# Designing an antibody Fv against a Sextaecvirus tail assembly protein

The target is a tail assembly protein from an unclassified Sextaecvirus, possibly a single domain of it: MARKKQITIKLEDAQGEVKEYKAGKIMARTTRDAMKMYSQFEQVDEKGNPVLSEVEQIDLMIELVADSIFRREDEVTYDSILDGVESDKLTDVLQECIMNAMGISEEDVKEVEEGK

The starting Fv, with its heavy chain (HC) and light chain (LC) each numbered sequentially: VH: QVQLQESGPGLVKPSETLSLTCTVSGGSISDSLAFWGWIRQPPGKGLEWIGSIYHTGVAYYNPSLKSRVTISVDTSKNQFSLKMNSMTAADTAVYYCARSDLYEDDDGNIYFRSYFPYWGQGTLVTVSS VL: QSALTQPPSVSGAPGQRVAISCTGSSANGESVFLIHWYQQLPRTAPKLLIYGINNRASGVPDRFSGSQSGTSASLVITGLQPEDEADYFCQSRILFSFELVFGTGTKVTVL

Predicted structure:
């Protein structure tokens, strides 16, 4: 029996208070969207340059976390992530959320296929 | 089947420039689904990626080496090369050339794969007076 | 300092299970992507073993498997054989760039 990891994010509000939010159940759509997003990060043009800039990649990660992983949390938004996570921590925070959602969602996708 | 062979001097004096060539056979250096890389390994130590190049000349480098490394392609000879300036004893290593693949989807989009299924035999380069 | 850290050595008897960890460093905000694995037999070039977490390269036996959680990964060898005595390296790319990084390497000794 695999242990499920609870996906959380800590955001600092305008008063400096840190609040912790918990994601709900991760659905197959979130896993599929995360896999597609990460494939896009590897895309190159005909010259061999990345198709997406670093800023575009970071924005896609923030949108996935806010709009998909934490979709049931109204206070977890694109802006609240950018304003509530320290600059040198942002990538690690996003990567942790998304990679954990992919692990949980692989099991969820298999359960849906088996359940018909 | 793609094969890679390194060639160049086995001995380089301190402060001089290393120049190595990798000859590709069983495939083309201009393959749009290939990236060409250089990796080195000091004796008894680990692997270090030096850089990779696409057939168009677009290259990516290890930031710690970037200031003294140049990788280039010669499509007419089906080769790619490594130049490394200002060699020191710390640069003594086996130097490998390698290939990583790209993937093309049904829509014609191309994706970088960041691993190396093809390696040359390696060539030892010693930096000594 | 490498962004991917491995134990210097692990050992096991024939038939046993060994596991090799590969831990991504988050120093300076850099993060790694999917982890790949290479086997290097003495005096030979590295050989791709596992790519994209748990896909075995052509000709690699089922006793080799990989897993990844976040930026940390593991290579497992079950049913350890004398010919598995080698150095093993993990490898990835740095997120947002095409910069590649190899792990520090692990020597597997078969007792």

Every structure and binding change here comes from a prediction, and none from an experiment.

## Around the target's Q43–P50 loop

What does HC Y54L + LC S26D do to the starting design, the first baseline? HC Y54 in CDR-H2 rests against the target's K47 and G48, and LC S26 in CDR-L1 grazes D92. (Residues without a chain label are the target's.)

Result: Computed binding goes down, and the baseline stays. The leucine only brushes E46, K47 and G48, the aspartate puts a negative charge near D92, and LC R93 loses its salt bridge to E42. Poorer packing and charge repulsion may both contribute.

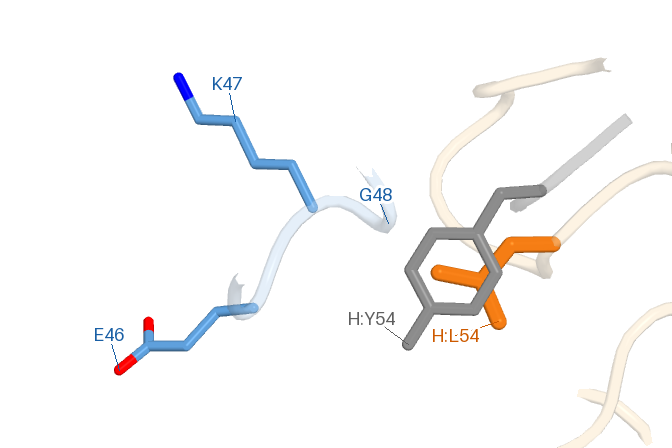
HC Y54L beside the target's E46, K47 and G48, with the old side chain gray, the new one orange and target residues blue. These views use one predicted model apiece and draw its polar contacts as dashes; the text goes by what most predictions agree on, which may be fewer bonds.

How does HC N109L + LC F98M fare? HC N109 in CDR-H3 lies against Q43 and hydrogen-bonds to it, while LC F98 in CDR-L3 contacts E42, V44 and P50.

Result: This variant is expected to be a stronger binder and becomes the baseline. The leucine still packs against Q43, while the methionine keeps only P50. The pose shifts: HC Y60 gains a hydrogen bond to N49, LC F33 reaches F41 and LC S67 meets E106, though the salt bridge from LC R93 to E42 breaks. The new seating may explain the gain, but neither swap can be credited alone.

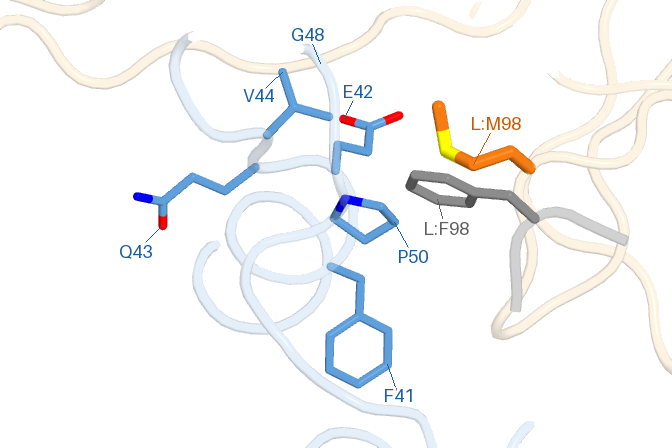
LC F98M with the target's F41, E42, Q43, V44, G48 and P50.

What follows from HC I110P + LC R56G? HC I110 in CDR-H3 packs against V44 and forms a backbone hydrogen bond with it. LC R56 in CDR-L2 has no lasting contact with the target.

Result: The pair is predicted to impair binding and is dropped. Proline keeps both interactions with V44, and the glycine stays clear of the target. However, HC Y60 loses N49, HC L109 loses Q43 and LC S67 loses E106. Proline restricts a backbone and glycine loosens one, so either could act indirectly through loop shape.

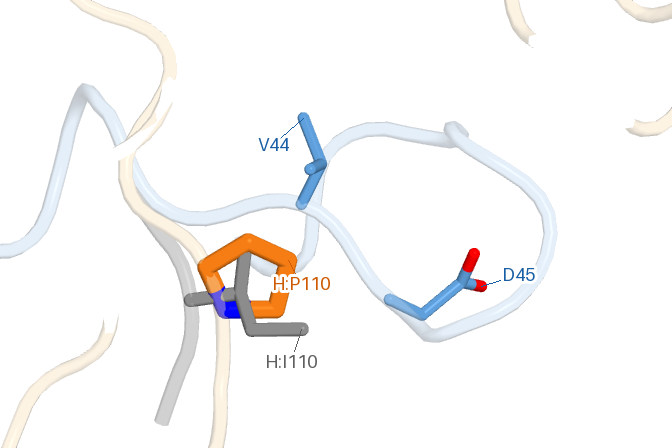
HC I110P next to the target's V44 and D45.

## The light chain against the target's helices

What happens with HC V58T + LC F96T? HC V58 in CDR-H2 skims K47, G48 and N49. LC F96 in CDR-L3 nestles among E54, Q57, I58, M61 and T91.

Result: Predicted affinity holds about level, so the baseline stands. LC T96 retains only E54 and Q57, and the contacts from LC F33 to F41 and LC S67 to E106 disappear. Meanwhile HC T58 hydrogen-bonds to the K47 backbone, HC R113 forms a salt bridge with E42, and LC S31 packs against D92 and Q95. These gains may offset the lost hydrophobic packing.

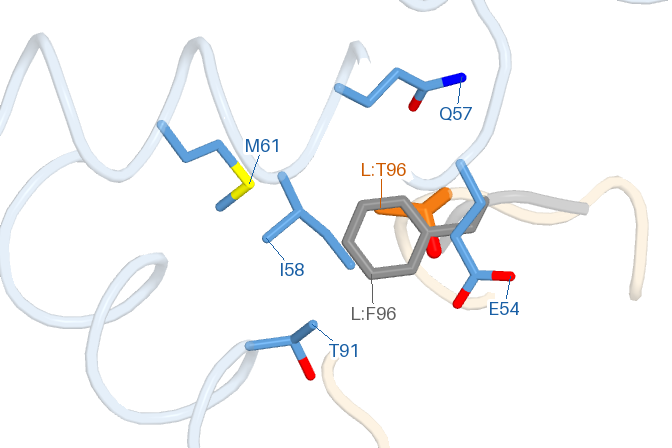
LC F96T among the target's E54, Q57, I58, M61 and T91.

What is the effect of LC F33L + LC L34N, neighbors in CDR-L1? LC F33 lies against Y38, F41 and E42, and LC L34 against M99.

Result: The variant is expected to be a weaker binder and is set aside. In a shifted pose, LC L33 keeps F41 and E42 but loses Y38, and LC N34 sits against V44. Contacts from LC L95 to Q95, LC F96 to T91 and LC S67 to E106 vanish. A polar asparagine may be a poor replacement for leucine next to M99.

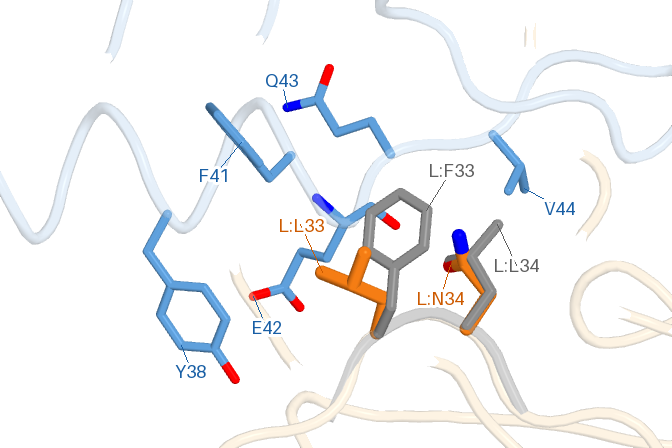
LC F33L + LC L34N with the target's Y38, F41, E42, Q43 and V44, the old binder overlaid on the new pose.

What about HC L109W + LC F33L? HC L109 touches Q43, and LC F33 again starts against Y38, F41 and E42.

Result: Computed binding is essentially unchanged, and neither swap is kept. Tryptophan spans Q43 and V51, while LC L33 holds only Y38. HC Y111 gains a hydrogen bond to Q43 and LC R93 one to the F41 backbone, but light-chain contacts with T91, Q95 and E106 are lost. Leucine at LC 33 seems tolerable here, which casts suspicion on LC L34N in the previous variant, although tryptophan could be compensating.

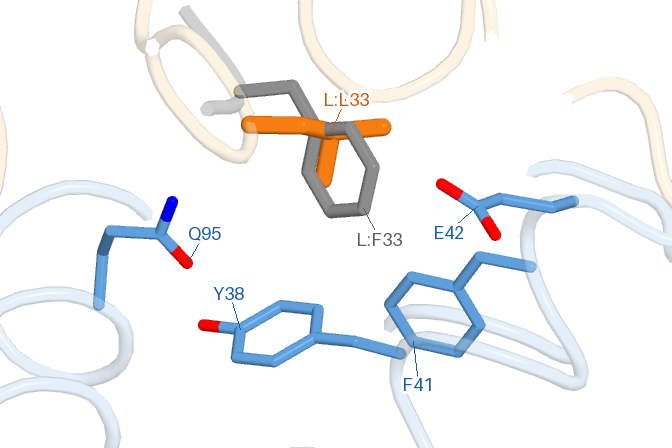
LC F33L with the target's Y38, F41, E42 and Q95.

Where does HC F112Y + LC S31D lead? HC F112 in CDR-H3 makes a backbone hydrogen bond with E42. LC S31 in CDR-L1 touches T91 and hydrogen-bonds to D92.

Result: Predicted affinity rises, and both swaps enter the baseline. Tyrosine keeps the backbone bond and adds packing against V44. The aspartate lies against T91 and D92, despite sharing the latter's charge. LC Q68 gains a backbone hydrogen bond with I104 and LC R93 bonds to the F41 backbone, while LC S67 leaves E106. The added contacts plausibly outweigh the repulsion.

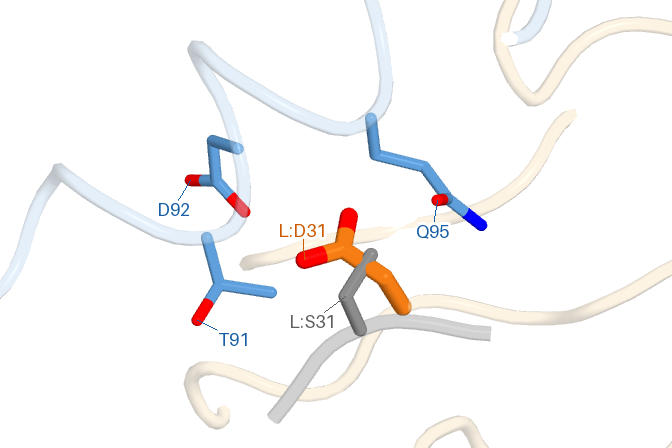
LC S31D beside the target's T91, D92 and Q95.

## The heavy chain from V44 to N49

How does HC V58Y + LC V32T compare? HC V58 now rests on K47, and the backbone of LC V32 in CDR-L1 hydrogen-bonds to Q95.

Result: In the model it scores below the baseline and is discarded. Threonine preserves the bond to Q95. Tyrosine reaches N49 as well as K47, but HC T56 stops packing against K47, so the bulky ring may be crowding its neighbor.

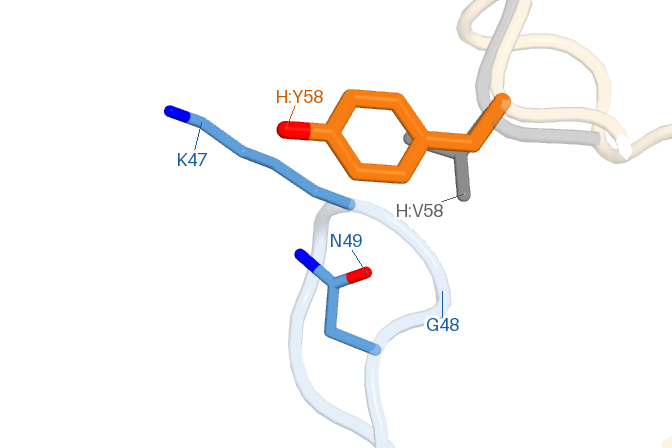
HC V58Y with the target's K47, G48 and N49.

What comes of HC T56S + HC A59T, both in CDR-H2? HC T56 lies against K47 and hydrogen-bonds to its backbone, whereas HC A59 makes no regular contact.

Result: Computed binding hardly moves, and the baseline remains. Serine keeps both interactions with K47, and HC T59 stays off the target. A small side chain with a hydroxyl appears sufficient at HC 56.

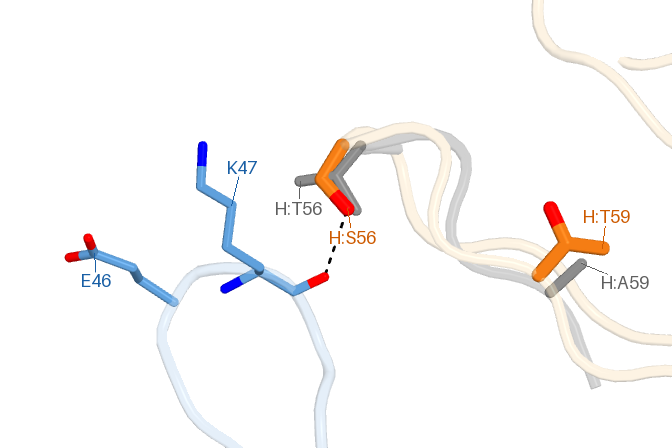
HC T56S + HC A59T near the target's E46 and K47.

And HC Y54T + HC I110Q? HC Y54 covers K47 and G48, while HC I110 meets V44 through both side chain and backbone.

Result: These swaps are predicted to impair binding and are not carried forward. Threonine trades the ring's packing for a hydrogen bond to the K47 backbone. Glutamine keeps the backbone bond with V44 but no longer packs there. HC L33 moves against E46 and K47, and HC F35 against G48, apparently without making up for the losses.

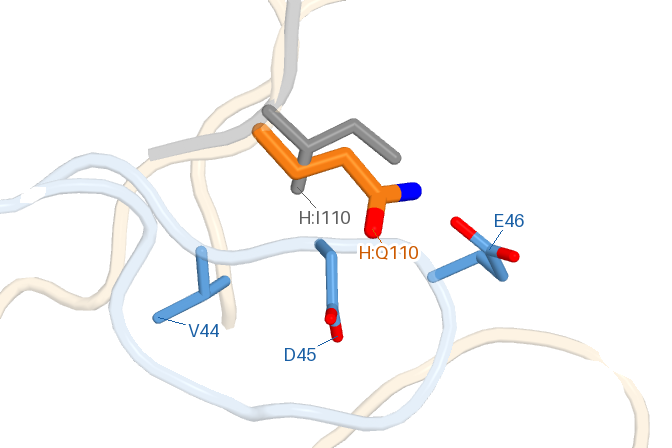
HC I110Q beside the target's V44, D45 and E46.

## CDR-L1

What does LC F33M do on its own? The phenylalanine contacts Y38, F41 and E42.

Result: The swap is predicted to improve binding and joins the baseline. Methionine keeps Y38 and F41 and lets go of E42, and LC L34 now also rests against Y38. Leucine held only one or the other of these aromatic residues, so methionine's longer, flexible chain may fit them better than either leucine or a rigid ring.

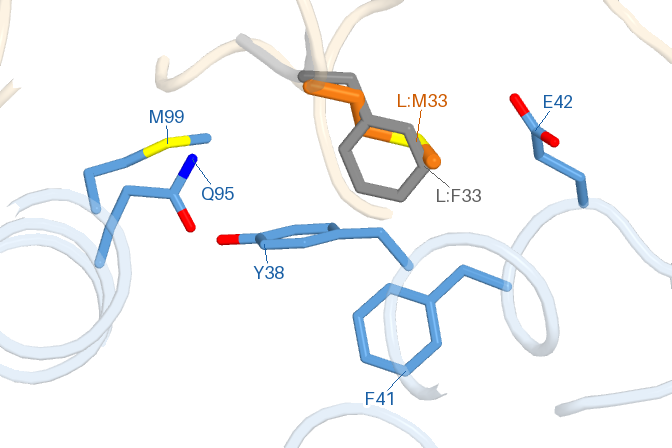
LC F33M with the target's Y38, F41, E42, Q95 and M99.

What about HC I110K + LC D31S, which restores the original serine? HC I110 packs against V44 and bonds to its backbone. LC D31 lies against T91, Q95 and the like-charged D92.

Result: Predicted affinity stays about the same, so the baseline is retained. Lysine keeps only the backbone bond, while serine hydrogen-bonds to D92 and touches Q95. Relief of repulsion may balance the lost packing on V44, or both effects may be small. Either way, aspartate does not look essential at LC 31.

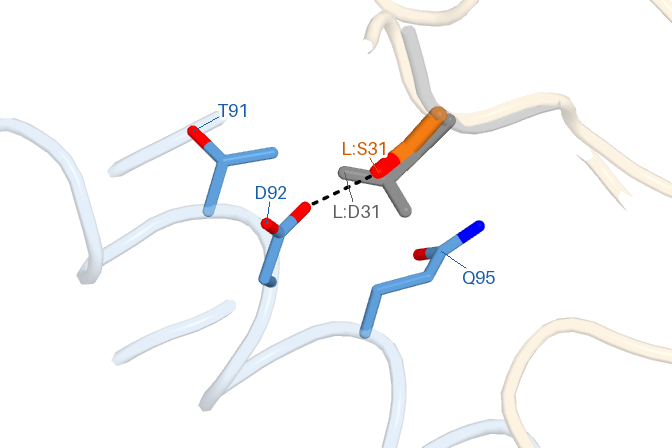
LC D31S beside the target's T91, D92 and Q95.

How does LC G29R fare? This CDR-L1 glycine has no persistent contact with the target.

Result: In the model it scores level with the baseline and is not adopted. Arginine finds no stable partner either, so its positive charge seems to go unused.

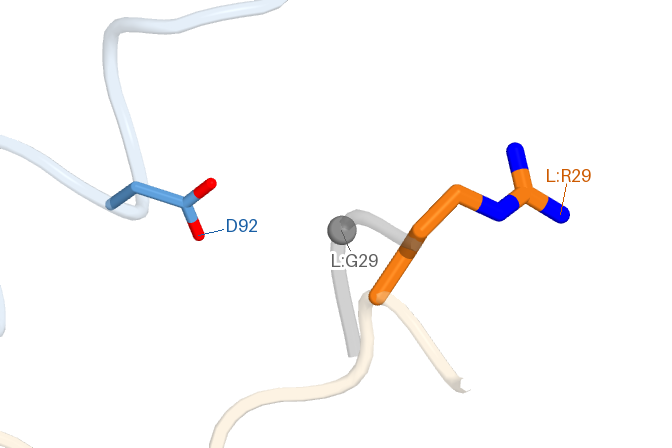
LC G29R and the target's D92.

## CDR-H3 and CDR-H2 along S39–N49

What happens with HC L109Y + HC R113P in CDR-H3? HC L109 leans on Q43, and HC R113 has a hydrogen bond to S39 and a salt bridge to E42.

Result: Computed binding is about unchanged, and the baseline carries on. Tyrosine only grazes Q43, and proline only grazes E42. The contacts do not explain why losing the arginine's bonds costs so little.

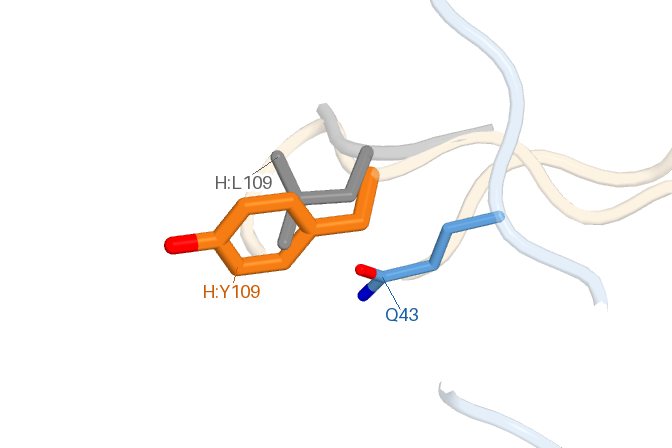
HC L109Y next to the target's Q43.

What does HC Y54P + LC V32Y bring? HC Y54 sits against K47 and G48, and LC V32 bonds to Q95 through its backbone.

Result: The variant is expected to bind about as well as the baseline, which stays. LC Y32 keeps the bond to Q95, while proline just skims K47 and G48. HC T56 leaves K47 to bond with the E46 backbone, and HC L109 loses Q43. HC F35 settles against G48 and LC R17 bonds to the E106 backbone, perhaps compensating. The ring at HC 54 is thus replaceable in some settings.

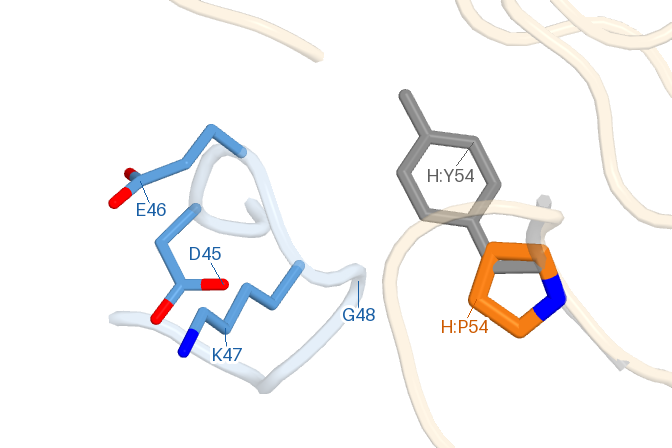
HC Y54P with the target's D45, E46, K47 and G48.

What is the effect of HC Y60Q + HC L102E? HC Y60 in CDR-H2 hydrogen-bonds to N49 and the G48 backbone, and HC L102 in CDR-H3 lightly touches V44.

Result: Predicted affinity falls, and the baseline is kept. Neither new residue holds on to the target, and HC Y112 stops packing against V44. HC F35 gains V44 and LC L34 gains M99. Losing the tyrosine's hydrogen bonds is a likely cause, though placing glutamate near an acidic loop may also hurt.

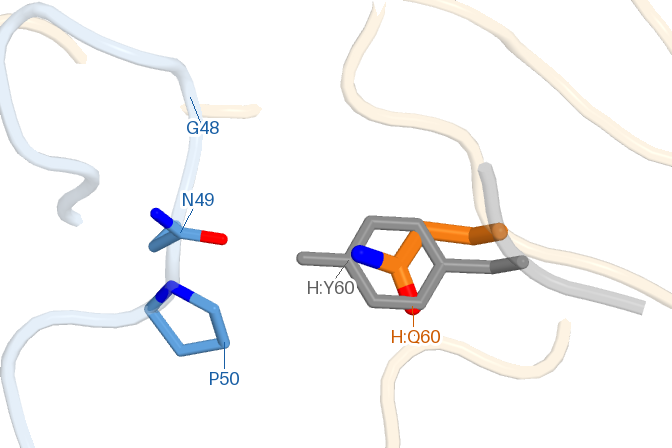
HC Y60Q near the target's G48, N49 and P50.

## The whole interface

The best design carries HC N109L + HC F112Y + LC S31D + LC F33M + LC F98M. It is expected to be a far stronger binder than the start, and its interface is predicted with confidence.

Its sequence is: VH: QVQLQESGPGLVKPSETLSLTCTVSGGSISDSLAFWGWIRQPPGKGLEWIGSIYHTGVAYYNPSLKSRVTISVDTSKNQFSLKMNSMTAADTAVYYCARSDLYEDDDGLIYYRSYFPYWGQGTLVTVSS VL: QSALTQPPSVSGAPGQRVAISCTGSSANGEDVMLIHWYQQLPRTAPKLLIYGINNRASGVPDRFSGSQSGTSASLVITGLQPEDEADYFCQSRILFSMELVFGTGTKVTVL

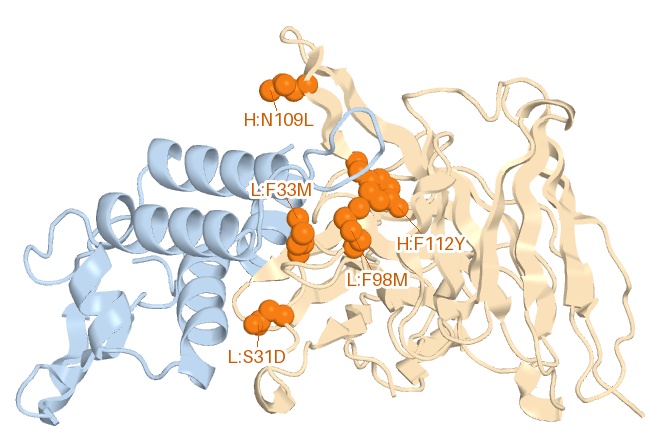
The final complex, with the target pale blue, the binder pale orange and side chains that differ from the start as orange spheres.

On the target's helices, the predictions favor hydrophobic side chains: methionine at LC 33 against Y38 and F41, with leucine beside it at LC 34. This is the only gain traced to a single swap. LC L95 covers F41 and M61, and LC F96 reaches I58 and M61, although threonine there is tolerated in one pairing. The light-chain framework adds hydrogen bonds to N100 and a salt bridge to E106.

Along E42 to P50, the favored design has backbone hydrogen bonds from HC 110 and HC 112, leucine at HC 109 against Q43, tyrosine at HC 112 against V44 and methionine at LC 98 against P50. It keeps a small hydroxyl side chain at HC 56 for K47 and tyrosine at HC 60 for G48 and N49. The salt bridge from HC R113 to E42 appears dispensable.

The predictions lean against leucine or threonine at HC 54, a bulky ring at HC 58, proline or glutamine at HC 110, asparagine at LC 34, glutamine at HC 60, and acids at LC 26 or HC 102. Each was tried only alongside another swap, so these cautions are tentative.